# Reshaping a minibinder for the chloroplast ATP synthase epsilon chain

Our target is the chloroplastic ATP synthase epsilon chain from Pavlovaceae.

Target sequence: MILSVIIIAPDRTFWQTEAEEAILPTTTGQIGILTGHAPLLASLDIGVLRVKSNGKWFPLVVIEGFAEVSDNKLTVVVNAAEQGSSINFDEAKSDLEKIPQISDESKSPKEKLSAIKLVKKIRARALAAELSLAIK

Starting binder: SDEEIEEIQRILRKILRRMAERYRDDPEVQEIVERIESMGELVGKVARPFGMEIKRVRKLLAKLFRAQVRRPGELRPYLDEFERRLEEQEARR

Every structure and binding effect here is computed, not measured.

## Helices 2 and 3 against the target's strands

We begin with L42W+Q68N. Binder L42, in helix 2, rests on target P10, F66, V77, V78 and N79, while binder Q68, in helix 3, hydrogen-bonds to target S43. After these swaps, the binder is predicted to bind far more loosely than the starting design, which remains our reference, the best so far. The variant has no reliable docked position. Tryptophan may be too bulky for this mostly nonpolar patch, and asparagine may fall short of the serine.

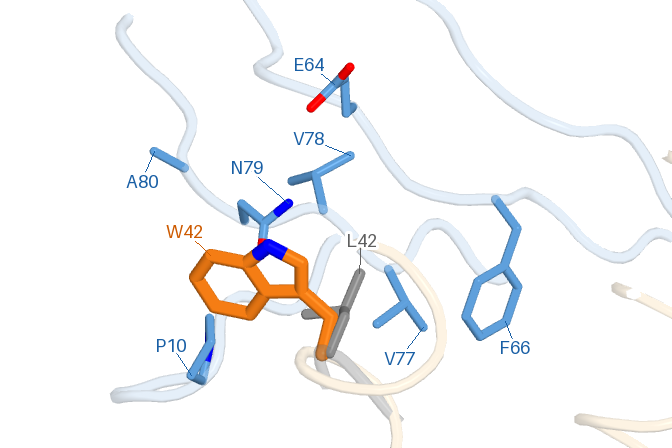
L42W laid onto the earlier design's pose near target P10, F66 and V77, with the old side chain gray, the new one orange and target residues blue. Throughout, dashed lines are the polar contacts of just the one model drawn; the text follows the consensus of the predictions, so the two can differ.

Next is E34S+L64M. Binder E34 lies against target L113 and forms a salt bridge with K117, though it is also near the like-charged E64. Binder L64 contacts target L41 and F66. With these swaps, the binder is predicted to bind much less readily, and its placement becomes uncertain. Serine gives up the charge pair and methionine trades a branched side chain for a flexible one; either could be responsible.

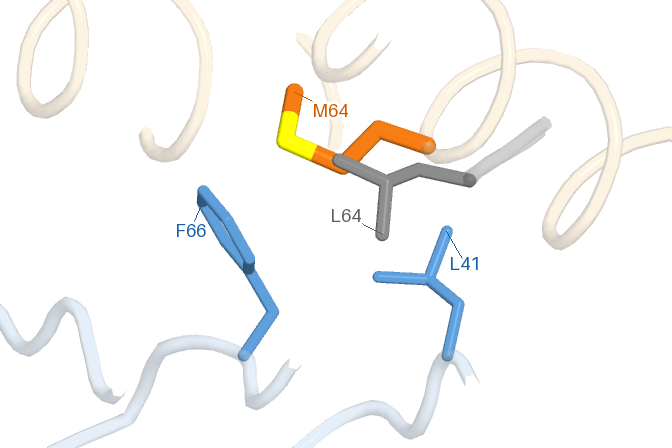
L64M beside target L41 and F66.

Now take M39L+L42F. Binder M39 leans on target S43, one helical turn from L42 and its patch around target V77. When we assess binding, this variant is expected to bind far less strongly than the reference. No convincing complex emerges. Both swaps preserve hydrophobicity, so I suspect shape is the trouble.

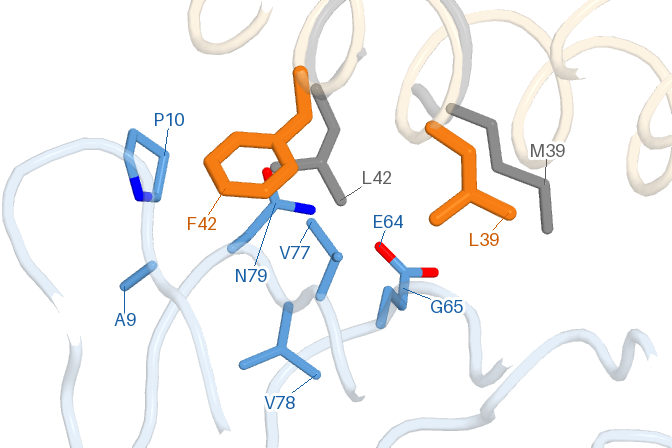
L42F and M39L laid onto the earlier pose, near target P10, G65 and V77.

K63V changes a helix 3 lysine that lies against target L41. Predicted affinity after this swap stands far below that of the reference, with no dependable binding arrangement. Lysine's long carbon stem can cover a leucine while its charge stays in water. Valine probably lacks that reach, and it is also less comfortable in a helix.

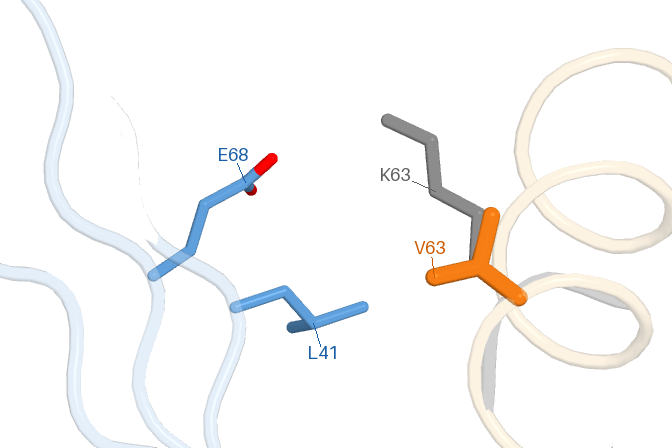
K63V laid onto the earlier pose, with target L41 and E68.

In L42F+V46F, both positions belong to helix 2, and both original residues touch target P10 and V77. What this variant does to modelled binding is reduce it sharply. We get no trustworthy pose. Aromatic rings on successive turns may hold the helix too far off the target's surface.

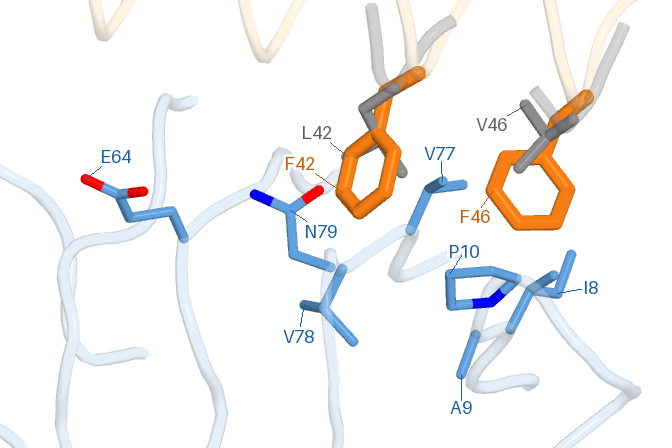
L42F and V46F near target I8, P10 and V77.

## Along the length of helix 2

E34D shortens the binder acid that touches target L113 and pairs with K117. If I had to sum up the prediction in a word, it'd be better, and this becomes the reference. Aspartate keeps both contacts and is still near target E64, while binder S38 gains a hydrogen bond to target N79. Perhaps the shorter side chain lets the helix settle a little differently without sacrificing the salt bridge.

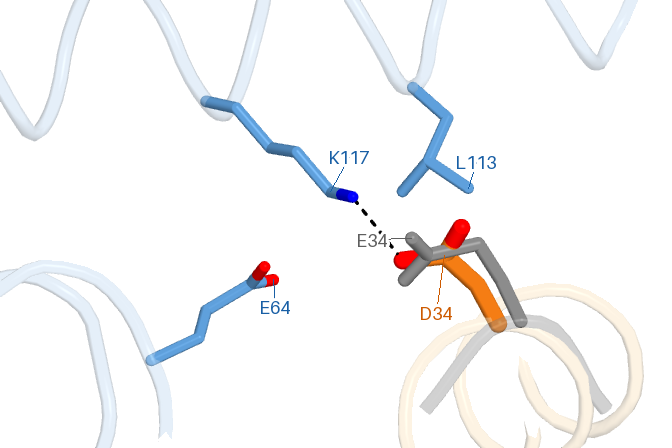
E34D among target E64, L113 and K117.

Q30I+P49R alters both ends of helix 2. Binder Q30 only grazes target L113, and binder P49 has no lasting contact. After these swaps, the binder is predicted to bind tighter, so we carry both forward. I30 sits on target P109, while R49 lies against target D11 and hydrogen-bonds to its backbone. Removing a proline may also steady the helix, but we cannot divide the credit between the swaps.

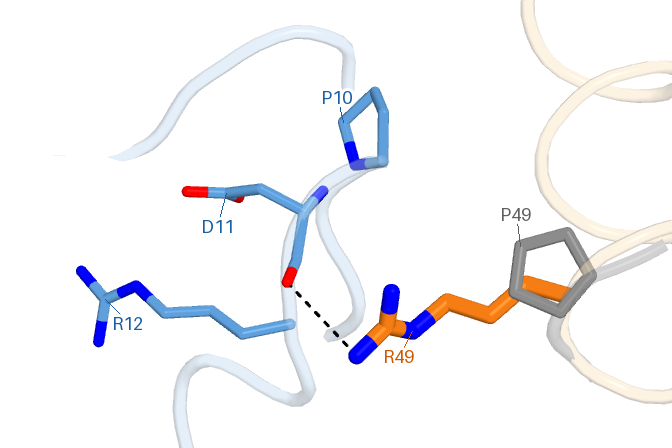
P49R beside target P10, D11 and R12.

## The central patch and the binder's loops

Consider R24E+L42E+Q68L+R70L. Binder loop residue R24 just brushes target P109, L42 covers the patch around target V77, Q68 bonds to target S43, and R70 makes no stable contact. The binder is now predicted to bind much less readily, and it finds no definite seat. My main suspect is the new E42, which would put a charge on a greasy surface close to target E64, although the other swaps may contribute.

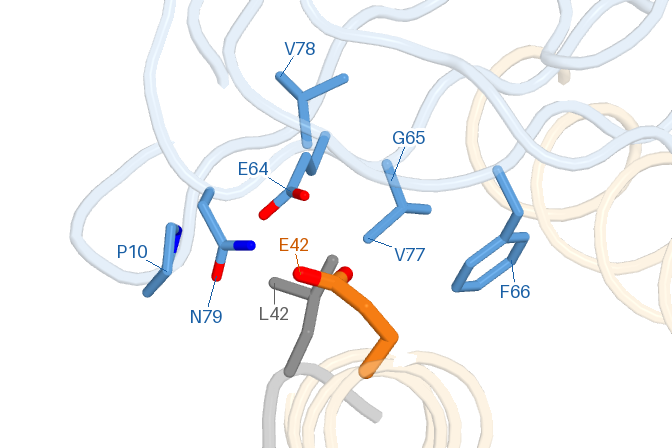
L42E laid onto the earlier pose, near target P10, E64, F66 and V77.

R70H tests that loop arginine alone, a residue with no persistent hold on the target. This variant is computed to bind about as strongly as the reference, which we keep. Histidine forms no steady contact either, so the arginine's charge seems dispensable here.

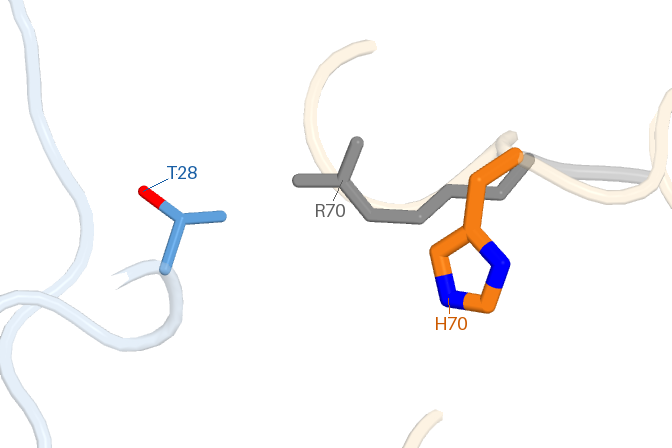
R70H near target T28.

Then comes R35H+L42S+R49Y+F50Y, all in helix 2. Binder R35 rests on target T27, L42 on the central patch, R49 on target D11, and F50 on target I8. Predicted affinity stands far below the reference's, and the docking is unreliable. Serine would leave much of the leucine's patch uncovered, and tyrosine cannot reproduce arginine's charged tip, but no single swap is isolated.

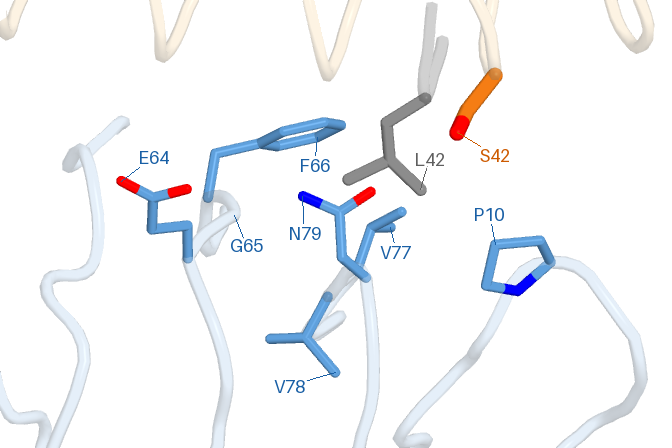
L42S laid onto the earlier pose, near target P10, F66 and V77.

D25E lengthens a binder loop residue that has no regular partner on the target. What it does to predicted binding is essentially nothing, and the reference stays. Glutamate finds no partner either, as you might expect for a conservative swap outside the contact surface.

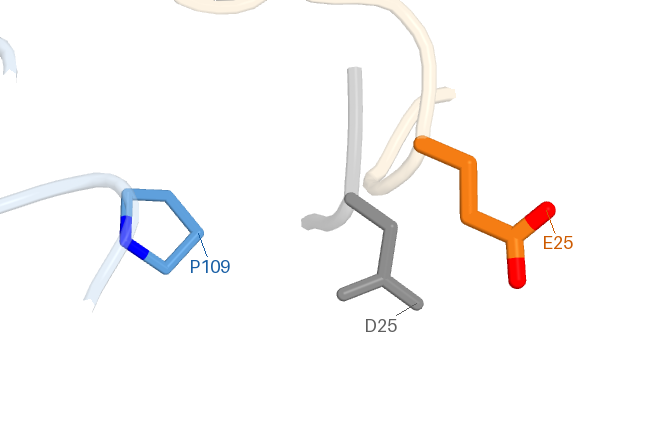
D25E with target P109.

L42M+L60I brings us back to the center, where binder L42 covers the P10 and V77 patch and binder L60 contacts target L41 and F66. In a word, the prediction is worse, and by a wide margin. This time we have a pose to inspect. M42 touches target G65, F66, V77 and N79 but lets go of P10 and V78, and I60 loses target L41. Binder Q68 also loses its hydrogen bond, and binder R35 approaches the like-charged target K120. Side chains of similar size apparently need the right branching too.

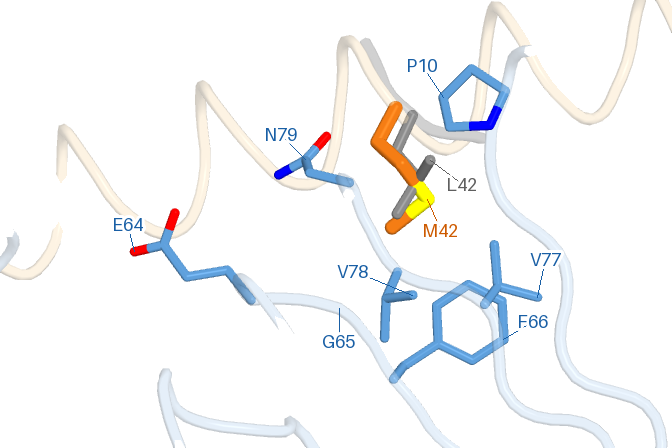
L42M among target P10, G65, F66, V77, V78 and N79.

## The edges of the interface

Our next variant is R24N+R49Q+F50M+R70T. Binder R24 skims target P109, R49 bonds to the target's D11 backbone, F50 contacts target I8, and R70 is unengaged. After these swaps, the binder is expected to bind more loosely, so we leave them behind. Q49 merely grazes target A9 and P10, M50 still reaches I8, and N24 and T70 make no lasting contact. Binder E31 also comes off target L113. Losing the arginine's backbone bond is a plausible cause, though not a proven one.

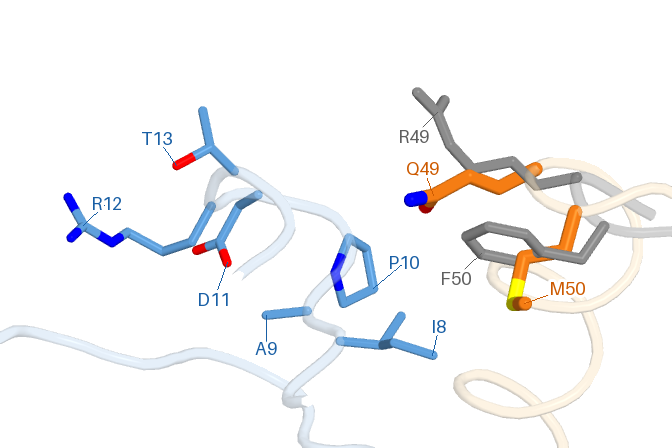
R49Q and F50M beside the target stretch from I8 to T13.

E6D+E74Q changes one binder residue in helix 1 and one in a loop, neither in steady contact with the target. The binder is predicted to bind about as before, and the reference is unchanged. The new side chains stay out of the interface too, which probably explains the indifference.

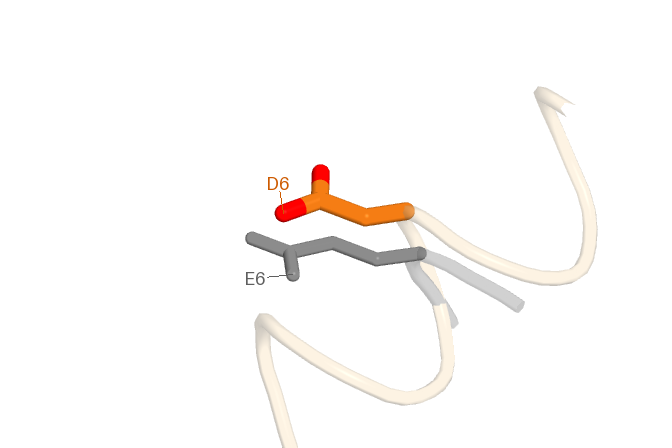
E6D, with no target residue close enough to draw.

R24W+K63F replaces the binder arginine at the fringe of target P109 and the lysine that covers target L41. This variant is expected to bind far less strongly than the reference, and it has no credible pose. Recall that valine at 63 also fares badly. Adding hydrophobicity there seems a poor substitute for lysine's flexible stem and charged tip, though the tryptophan may share the blame.

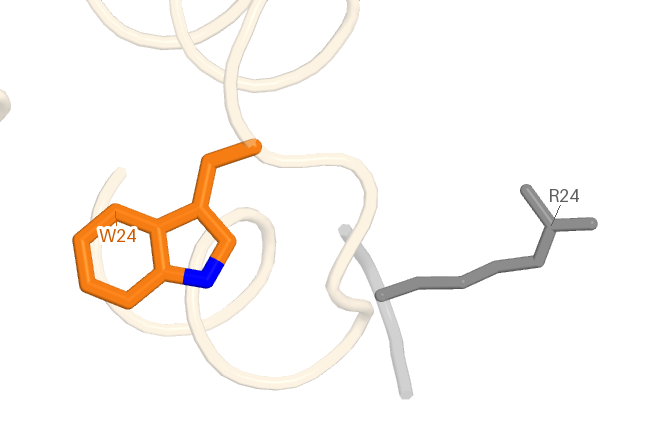
R24W laid onto the earlier pose, with no target residue close enough to draw.

P27E+A67I changes the start of helix 2 and a position late in helix 3, where neither binder residue has a consistent contact. Predicted affinity stands above that of the reference, and this variant takes its place. E27 lies on target P109 and forms a salt bridge with K112, while I67 reaches target L41. Each plausibly extends the interface with chemistry suited to its neighbor: an acid by a lysine, a hydrocarbon by a leucine.

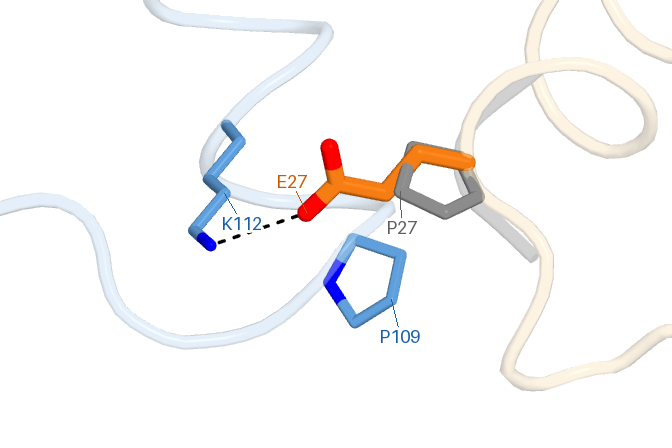
P27E beside target P109 and K112.

## Helix 3 and the surface around target L41 and S43

L64Q puts a polar amide where the binder's leucine contacts target L41 and F66. Its effect on modelled binding is to reduce it, so the leucine stays. Q64 only brushes target L41, A42, S43 and F66. Binder L42 and V43 both lose target F66, and binder M39 moves from S43 onto that ring. The leucine probably helps organize this whole nonpolar cluster.

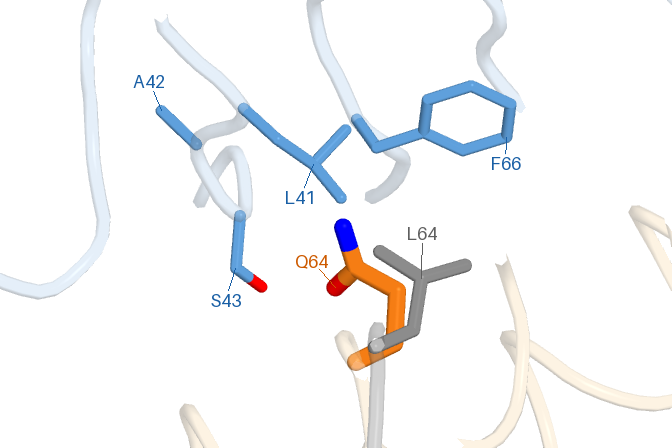
L64Q near target L41, A42, S43 and F66.

Now for E28R+S38G+R56K+Q68L. Binder E28 and R56 have no steady contacts, S38 hydrogen-bonds to target E64 and N79, and Q68 to target S43. My one-word summary of the prediction is better, and we adopt all these swaps. L68 lies against target S43, while R28, G38 and K56 make no sustained contact. Binder M39 shifts from S43 to target G65 and F66, and binder L42 leaves F66. Repacking may outweigh the lost hydrogen bonds, but the contacts do not settle it. Notice that Q68L also appears in the variant containing L42E, which fares badly, so a group's outcome is no verdict on each member.

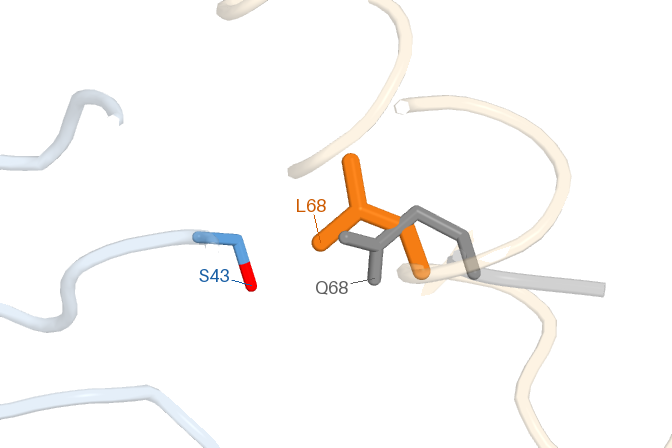
Q68L beside target S43.

## The assembled interface

That variant is the best overall. It carries P27E+E28R+Q30I+E34D+S38G+P49R+R56K+A67I+Q68L, has a confidently modelled interface, and is predicted to bind far better than the starting design.

Final binder: SDEEIEEIQRILRKILRRMAERYRDDERVIEIVDRIEGMGELVGKVARRFGMEIKKVRKLLAKLFRILVRRPGELRPYLDEFERRLEEQEARR

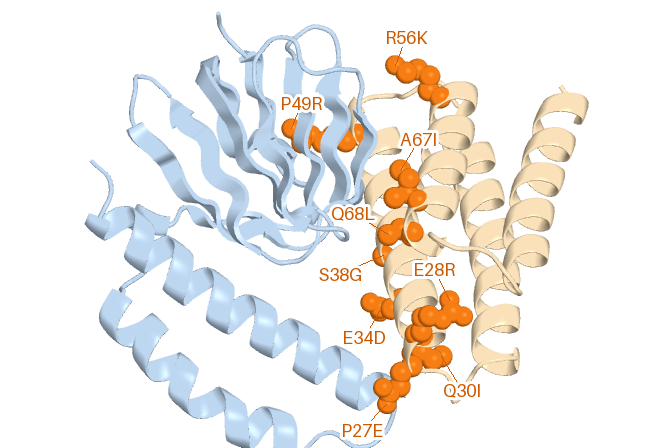
The whole final complex, with the target pale blue, the binder pale orange and side chains that differ from the start as orange spheres.

So what does this target want? The predictions favor a well-fitted nonpolar center. Binder L42 covers target P10, V77, V78 and N79, L60 and L64 cover L41 and F66, and M39 meets G65 and F66. Around them, binder K63 and I67 lie on target L41, L68 on S43, and F50 on I8.

At the edges, the predictions favor acids at binder positions 27 and 34, facing target K112 and K117, and a nonpolar residue at 30 against P109. They also favor arginine at 49, which in the final model bonds to the backbone of target A9 and lies on R12. Binder positions 6, 25, 70 and 74 tolerate the modest swaps tried.

As for what to avoid, the predictions argue against valine at 63, a polar amide at 64, and disturbing L42. Every variant that replaces that leucine, whether with an aromatic, polar, charged or flexible residue, is predicted to bind far worse, though always in the company of other swaps. The favored approach is to keep those leucines and add complementary contacts around them.